# A helical minibinder against the hydrogenase assembly chaperone HybE

Target, the [NiFe]-hydrogenase assembly chaperone HybE from a Rhodocyclales bacterium: MAVRIFAQDPSPQVEQAFRRIEAERMAGLPFCNAALRVEAVGFSLHDDQWLGALVTPWTLNLLLLPARAETWIGAPEGRRLMIAYPAGEFAFLGGEEEEIGEYLACPLFAAMAQFDDQQTARLTAHASLIALLQGSAVPAHDPGKVESPSRRRLFVPGS

Starting binder, 65 residues: MDEELLDLIRAFLRNGTGIANVRADLDESSDGLRRAELEEELRWYQRKWAETNRAIVKRVKELQQ

Structure prediction before any mutation:
């Protein structure tokens, strides 16, 4: 139930929280990419919320943290909250960590083995923020803009 | 910023939201035919999500060269 309000860029606290998680829960695990380190990327204010990205050796996520108590809407673990951005409406999942309180996370990568170095992961994180914030309602390269749940028109099941 | 990369990421974000929405629909459904349709849709979104994941990293690496 702890909501922490950040008057300034929360990057130091986000990094502190996830470096602790790395040390306590992830150290020595084979799926952690040793070429990567915990790094908060591009946190800035959008609609009274801190939006940024978090690179870790095991995941890449977009994060939202509170800037004002009056406008913060959280979600319990295992529940989604739909949030509108210029690129569309996207699902964010609730989380909480001691150093940062409640936050929302949009998963981008669940495994980080594909990244050869920190710079590649950082650039991907930065590009993801740009894609979210500068998007178009209609994608330029796929005129099949309706992502209908009826996939029979688009794809043979079980392929 | 490279438009191809941005479009790949936007497609990836849409696929991730598709996954979340289908899972929510599964949580509310008890009809076996409806659940089977939703499970097939979920597999489709998960496959597309994984495909765009690989394409994004490949494109980022290309842009660094």
């Amino acid at each position: 139930m702890a909501v922490r309000i950040f008057a300034q860029d929360p990057s130091p606290q986000v990094e502190q929280a996830f470096r602790r998680i790395e040390a306590e829960r992830m150290a020595g695990l084979p799926f952690c990419n040793a070429a990567l380190r915990v790094e908060a990327v591009g946190f800035s204010l959008h609609d009274d919320q801190w939006l940024g990205a978090l690179v870790t050796p095991w995941t890449l996520n977009l994060l939202l943290l509170p800037a004002r108590a009056e406008t913060w809407i959280g979600a319990p673990e295992g529940r989604r909250l739909m949030i509108a951005y210029p690129a569309g409406e996207f699902a964010f999942l609730g989380g909480e960590e001691e150093e940062i309180g409640e936050y929302l996370a949009c998963p981008l990568f669940a495994a980080m083995a594909q990244f050869d170095d920190q710079q590649t992961a950082r650039l991907t994180a930065h590009a993801s923020l740009i894609a979210l914030l500068q998007g178009s309602a209609v994608p330029a390269h796929d005129p099949g803009k309706v992502e209908s749940p009826s996939r029979r028109r688009l794809f043979v099941p079980g392929s | 910023m490279d438009e191809e990369l941005l479009d790949l990421i936007r497609a990836f974000l849409r696929n991730g939201t598709g996954i979340a929405n289908v899972r929510a629909d599964l949580d509310e459904s008890s009809d076996g035919l409806r659940r089977a349709e939703l499970e097939e849709e979920l597999r489709w979104y998960q496959r597309k999500w994984a495909e765009t994941n690989r394409a994004i990293v490949k494109r980022v690496k290309e842009l660094q060269q």

## The site

The binder lays two helices across HybE. Helix 1 runs from the target's helical residues Ala127 to Ala131 onto a strand surface bearing Arg80, Met82, Phe90 and Ala91. Helix 2 meets target Leu108 and Phe109, the loop from Gln114 to Asp116, and the helical residues Thr120 to Thr124.

Every structure here, and every gain, loss or tie, is a computed estimate rather than a measurement. Each mutant is built from and compared with the incumbent, the best design so far.

## Helix 2 and the strand surface

The first mutant carries p.Arg47Leu, at a helix 2 position with no stable contact to HybE. It ranks about level with the starting design, which stays the incumbent. Leu47 also finds no partner, and although binder Val60 picks up target Leu123, the charge at position 47 seems to matter little.

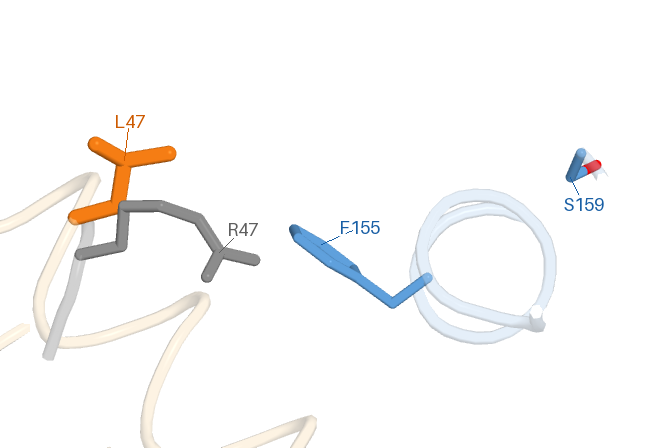
The p.Arg47Leu site near target Phe155 and Ser159, with the old side chain gray, the new one orange and target residues blue. Each close-up shows one of several predicted models, with close polar atoms joined by dashes; the text goes by what most predictions agree on, which may be fewer bonds.

Three helix 2 substitutions come together in p.Trp44Ile, p.Val57Pro and p.Gln64Met. Trp44 has no regular partner, Val57 rests against target Phe109, Gln114 and Phe115, and Gln64 hydrogen-bonds to target Thr120 and touches Leu123. The mutant is predicted to bind more weakly. Pro57 loses Phe109, while Met64 reaches target Gln119 but gives up the hydrogen bond. Binder Thr17 and Lys61 also lose their bonds to the target backbone. Proline lacks the amide hydrogen a helix needs, making it a plausible but unisolated cause.

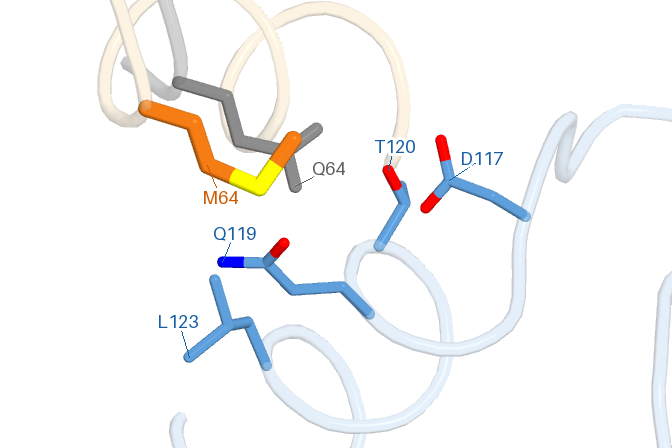
The p.Gln64Met substitution beside target Gln119, Thr120 and Leu123.

With p.Arg47Gly, the unengaged arginine loses its side chain altogether. Predicted binding is essentially unchanged. Gly47 makes no contact either, and the tolerance of both leucine and glycine suggests that this position contributes little to recognition.

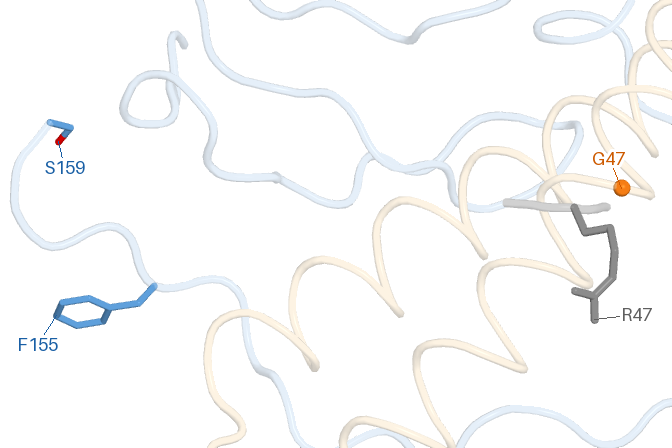
The p.Arg47Gly site with target Phe155 and Ser159.

In helix 1, p.Thr17Asn replaces a threonine that lies against target Met82 and Phe90 and hydrogen-bonds to the Ala91 backbone. The change is computed to be unfavorable. Asn17 keeps Phe90 but leaves Met82 and bonds to the target's Glu89 backbone instead. Binder Arg10 also loses its bond to target Gln134. Threonine probably fits because it offers a hydroxyl to the strand and a methyl group to the nonpolar residues beside it.

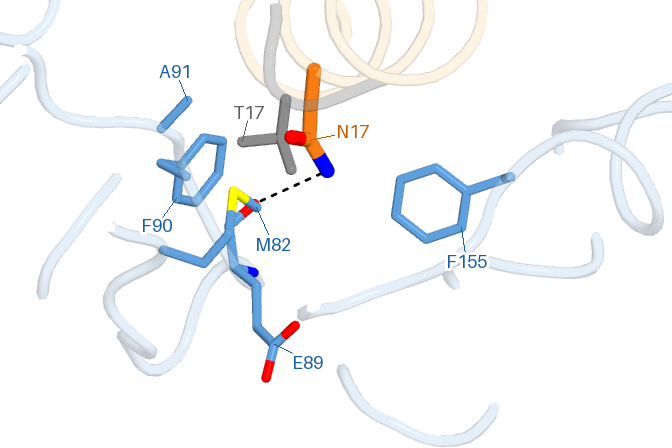
The p.Thr17Asn substitution among target Met82, Glu89, Phe90 and Ala91.

## The Leu108 region and the periphery

The substitution p.Asn53Gln lengthens a helix 2 side chain that touches target Phe109 and hydrogen-bonds to both the Leu108 backbone and Gln114. This mutant ranks better and becomes the incumbent. Gln53 keeps Leu108 and Phe109 but drops the Gln114 bond, and binder Ile56 slips from Phe109, so added contacts do not explain the gain. Glutamine's greater helix propensity, or an easier reach to the backbone, may be responsible.

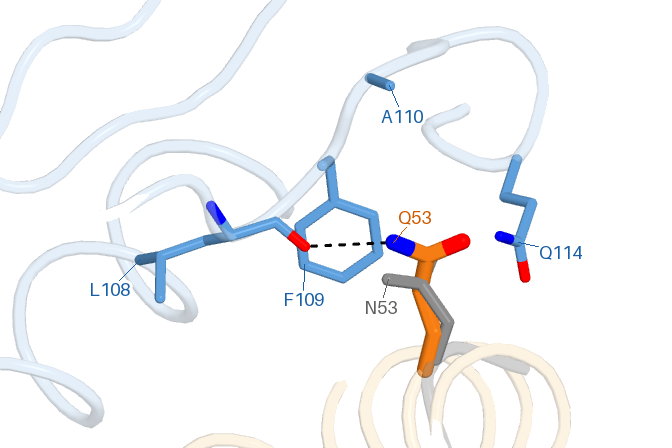
The p.Asn53Gln substitution with target Leu108, Phe109, Ala110 and Gln114.

In this incumbent, binder Trp44 leans on target Ser148, and p.Trp44Tyr gives it a smaller ring. The computed effect is neutral, so tryptophan stays. Tyr44 has no lasting contact, which suggests that the Ser148 contact is worth little.

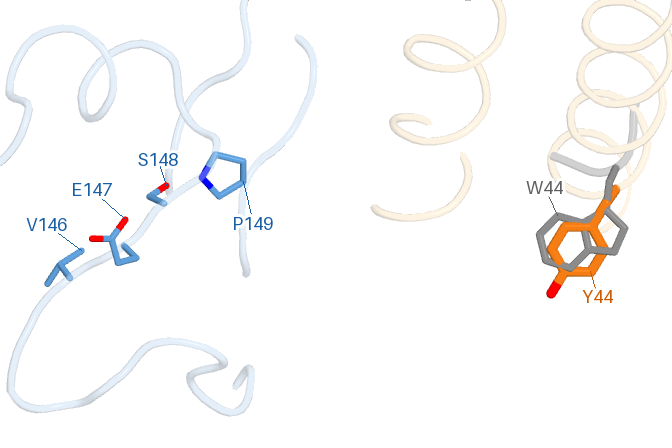
The p.Trp44Tyr substitution beside target Val146 to Pro149.

Another mutant combines p.Asp25Glu, p.Trp49Phe and the reversion p.Gln53Asn. Asp25 is out of contact, Trp49 grazes target Pro107, Leu108 and Ala110, and Gln53 holds the Leu108 backbone and Phe109. Together they are predicted to weaken binding. Glu25 remains free, Phe49 only brushes Leu108, and Asn53 bonds to target Gln114 rather than to the backbone. The result agrees with the earlier preference for glutamine, though the smaller ring at 49 may share the cost.

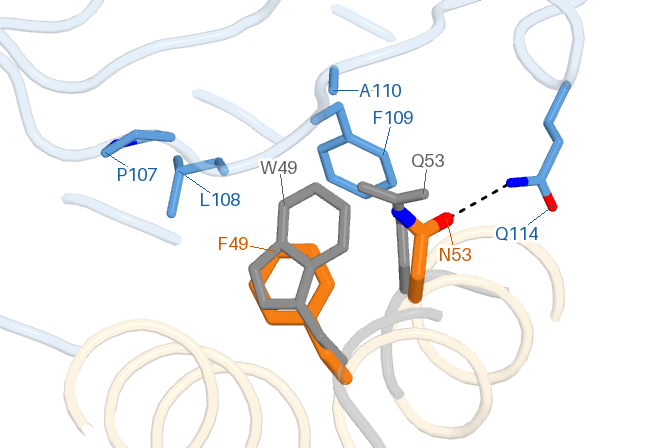
The p.Gln53Asn and p.Trp49Phe substitutions near target Pro107 to Ala110 and Gln114.

Next, p.Glu28Ala removes a helix 1 charge that has no partner on HybE. The mutant ranks about the same and is not adopted. Ala28 is likewise clear of the target, consistent with a position outside the interface.

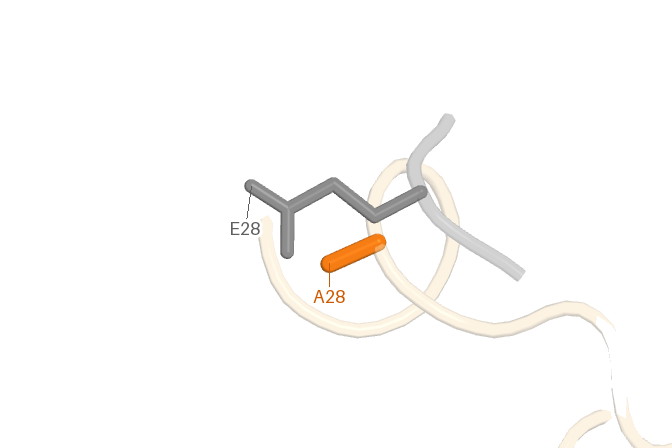
The p.Glu28Ala site, with no target residue close enough to be drawn.

## The target helix and the face of helix 1

The substitutions p.Met1Phe, p.Glu40Asp and p.Val60Pro are tested together. Met1 touches target Ala127 and Ile130, Glu40 has no consistent contact, and Val60 sits against target Thr120, Leu123 and Thr124. Binding is predicted to be far weaker. Phe1 adds target His126 and Asp40 stays unengaged, but Pro60 only skims Leu123 and Thr124. Nearby, binder Lys61 loses its bond to the target's Gln114 backbone, and Gln64 packs less against Thr120. Proline may distort this end of helix 2, although the effects cannot be separated.

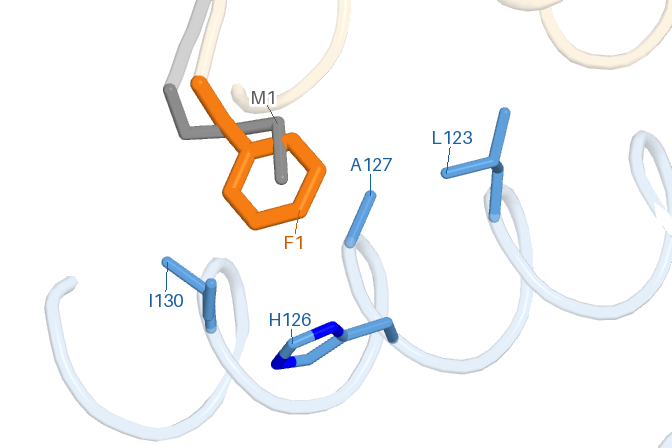
The p.Met1Phe substitution with target Leu123, His126, Ala127 and Ile130.

Both helices change in p.Ile9His, p.Thr17Phe and p.Ile56Arg. Ile9 covers target Ala127, Ser128 and Ala131, Thr17 occupies the Met82, Phe90 and Ala91 patch, and Ile56 lightly touches target Phe109 and Thr124. The mutant ranks far worse. No reliable binding pose emerges, so its contacts cannot be read. Polar groups replacing the isoleucines, or a bulky ring at 17, could each disrupt the fit.

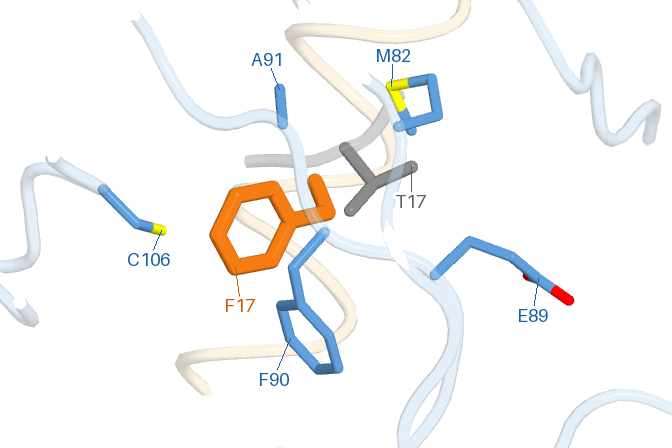
The p.Thr17Phe substitution near target Met82, Glu89, Phe90 and Ala91.

On its own, p.Thr17Tyr places a large ring where threonine fills that patch and bonds to the target's Ala91 backbone. It is predicted to weaken binding. Tyr17 touches target Met82 and Glu89 but loses Phe90 and Ala91. Hydrogen bonds from binder Arg10 to target Ala131 and from binder Asn21 to target Arg80 also disappear. Asparagine and tyrosine both forfeit the Ala91 bond, suggesting that this spot needs threonine's particular size and hydroxyl placement.

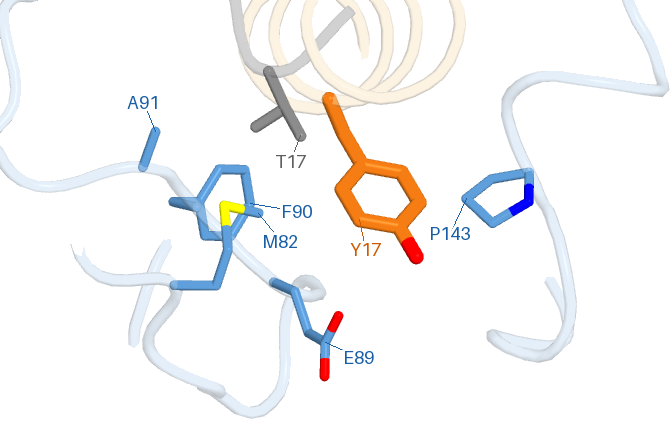
The p.Thr17Tyr substitution with target Met82, Glu89, Phe90 and Ala91.

Along helix 1, p.Leu6Lys, p.Arg14Phe and p.Ala20Glu are combined. Leu6 nestles against target Ile130 and Ala131, Arg14 just reaches target Phe90, and Ala20 lies at the edge of target Arg80 and Ala91. The set is computed to be unfavorable. Lys6 keeps Ala131 and bonds to target Gln134 but loses Ile130. Phe14 finds target Ala140, and Glu20 presses on Ala91, where binder Thr17 loses packing. Lost nonpolar contact at 6 and crowding at 20 are both possible causes.

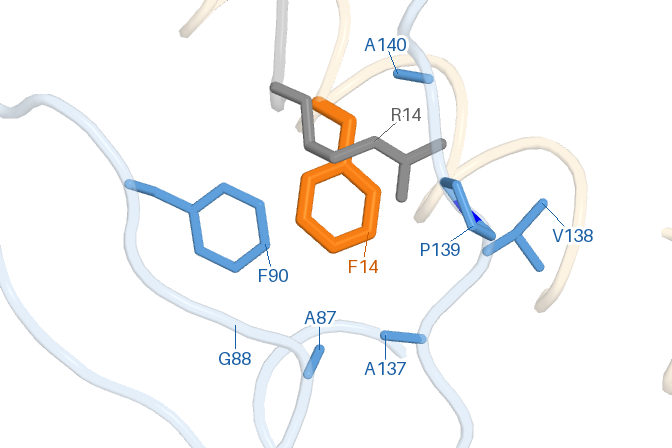
The p.Arg14Phe substitution near target Phe90 and Ala137 to Ala140.

The single substitution p.Leu6Asn makes the residue over target Ile130 and Ala131 shorter and polar. This mutant ranks worse than the incumbent. Asn6 retains only Ala131, and binder Arg10 no longer packs against that alanine. Lysine also lost Ile130, so position 6 probably needs a hydrophobic side chain that can cover it.

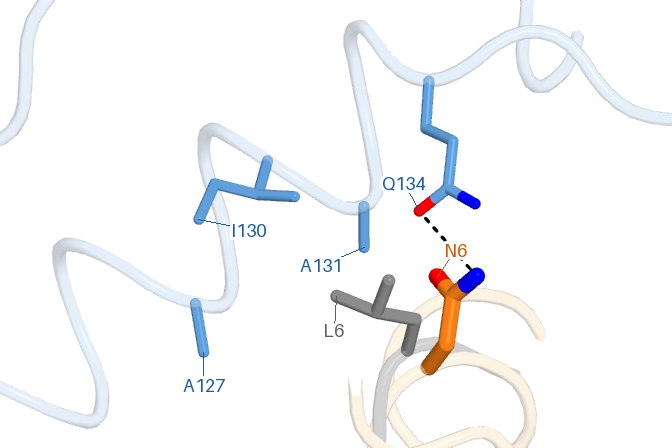
The p.Leu6Asn substitution with target Ala127, Ile130, Ala131 and Gln134.

One turn along, p.Arg10Asn shortens an arginine that lies against target Ala87 and Ala131 and hydrogen-bonds to the backbones of Ala131 and Gln134. The mutant is predicted to bind far more weakly. Asn10 makes only glancing contacts, and the binder shifts. Binder Glu41 gains a bond to target Ser148, but Leu6, Thr17 and Gln64 lose packing on target Ile130, Ala91 and Thr120, respectively. Arginine's reach to the carbonyls at the end of the target helix likely anchors the whole pose.

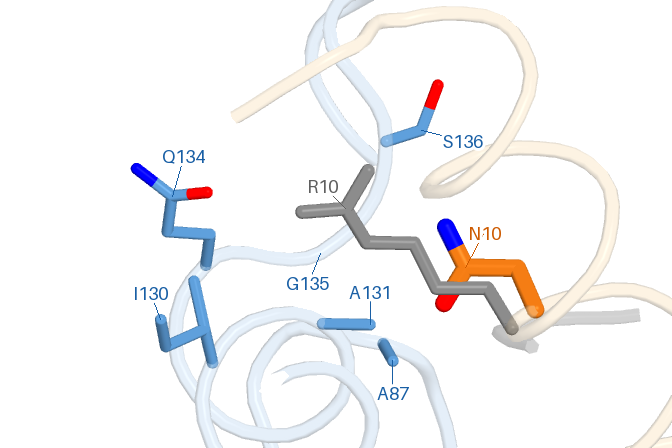
The p.Arg10Asn substitution with target Ala87, Ala131 and Gln134 to Ser136.

## Around target Arg80, Leu108 and Arg151

In helix 2, p.Arg34Lys exchanges one positive residue for another at a position with no persistent target contact. Predicted binding hardly moves, and the incumbent stands. Lys34 is also unengaged, as expected for a conservative change away from the interface.

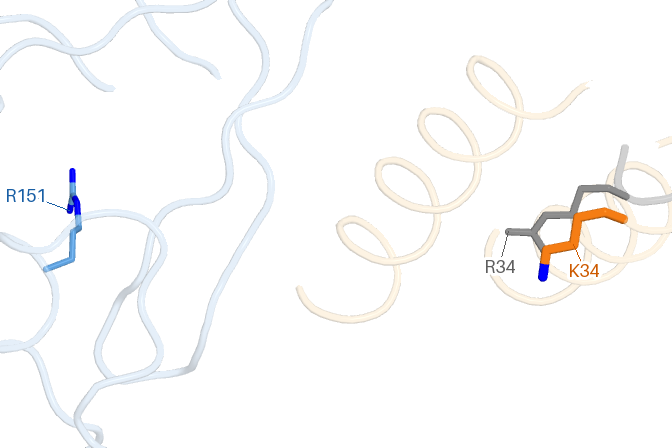
The p.Arg34Lys site with target Arg151.

The substitution p.Ala24Met enlarges a helix 1 residue that sits against target Arg80. The computed effect is unfavorable. Met24 makes only faint contact with Arg80, while binder Thr17 loses target Met82, Phe90 and its bond to the Ala91 backbone. The longer side chain may prop helix 1 away from the strands, with the cost appearing two turns away.

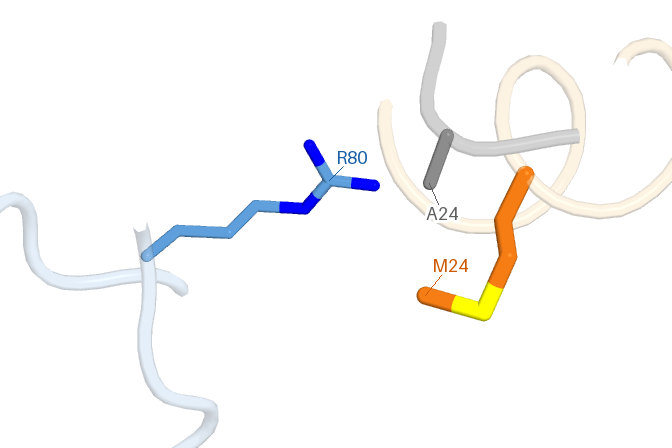
The p.Ala24Met substitution beside target Arg80.

A further mutant joins p.Phe12Asn, p.Glu41Met and p.Trp44Tyr. Phe12 rests on target Leu108, Glu41 brushes target Ser148 and Arg151, and Trp44 touches Ser148. It ranks far better and becomes the incumbent. Asn12 hydrogen-bonds to the Leu108 backbone, while Met41 and Tyr44 make no sustained contact. Binder Leu13 now reaches Leu108 and Trp49 settles onto target Pro107 and Leu108, although Val60 loses target Thr124. Removing the phenylalanine ring may let these neighbors close in. Tyr44 was neutral alone, which points toward Asn12, Met41 or the combination, but no mutant separates them.

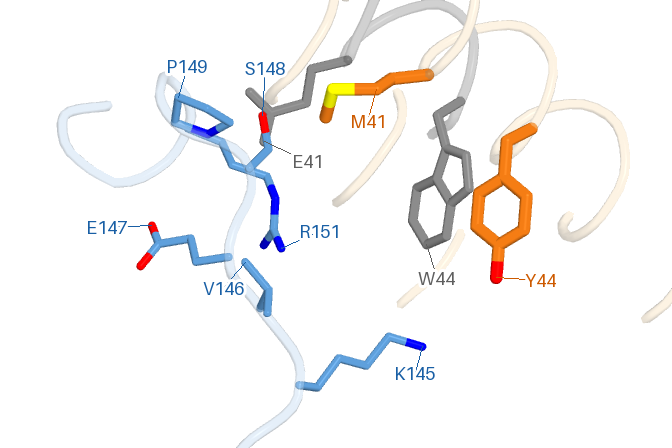
The p.Trp44Tyr and p.Glu41Met substitutions near target Lys145 to Pro149 and Arg151.

## The resulting design

The best design overall carries p.Phe12Asn, p.Glu41Met, p.Trp44Tyr and p.Asn53Gln. It is predicted to bind far more tightly than the starting design, and its interface is modelled with confidence.

Final sequence: MDEELLDLIRANLRNGTGIANVRADLDESSDGLRRAELEEMLRYYQRKWAETQRAIVKRVKELQQ

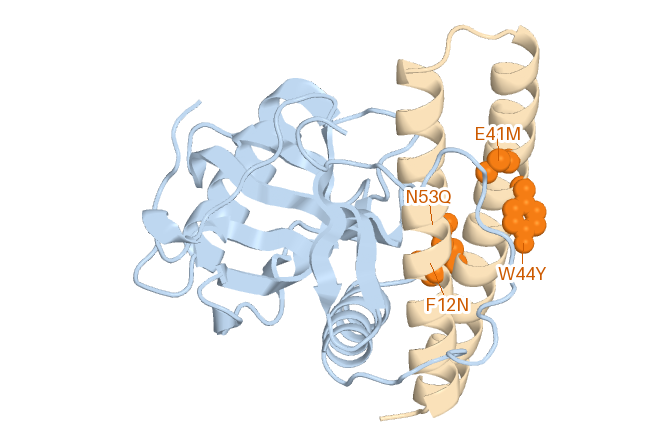
The final complex, with the target pale blue, the binder pale orange and side chains that differ from the start as orange spheres.

## What the predictions favor against HybE

On helix 1, the predictions favor arginine at 10 to reach the target's Ala131 and Gln134 backbone, and threonine at 17 to bond to Ala91 beside Met82 and Phe90. They also favor hydrophobic leucine at 6 over target Ile130 and small alanine at 24 against target Arg80. Binder Ile9 and Leu13 complete the nonpolar face, though neither is varied alone.

At target Leu108 and Phe109, the favored arrangement pairs amides that bond to the backbone, binder Gln53 and Asn12, with nonpolar cover from Leu13 and Trp49. Only Gln53 is supported by a single substitution. Farther along helix 2, the model keeps Val57 and Val60 for packing, Lys61 for a salt bridge with target Asp116, and Gln64 for a hydrogen bond to target Thr120.

The predictions argue against shortening Arg10, making position 6 polar, and adding bulk at 17 or 24. Proline at 57 or 60 also looks risky, although each appears only alongside other changes. Binder positions 28, 34, 44 and 47 tolerate the single substitutions tried, with no computed gain.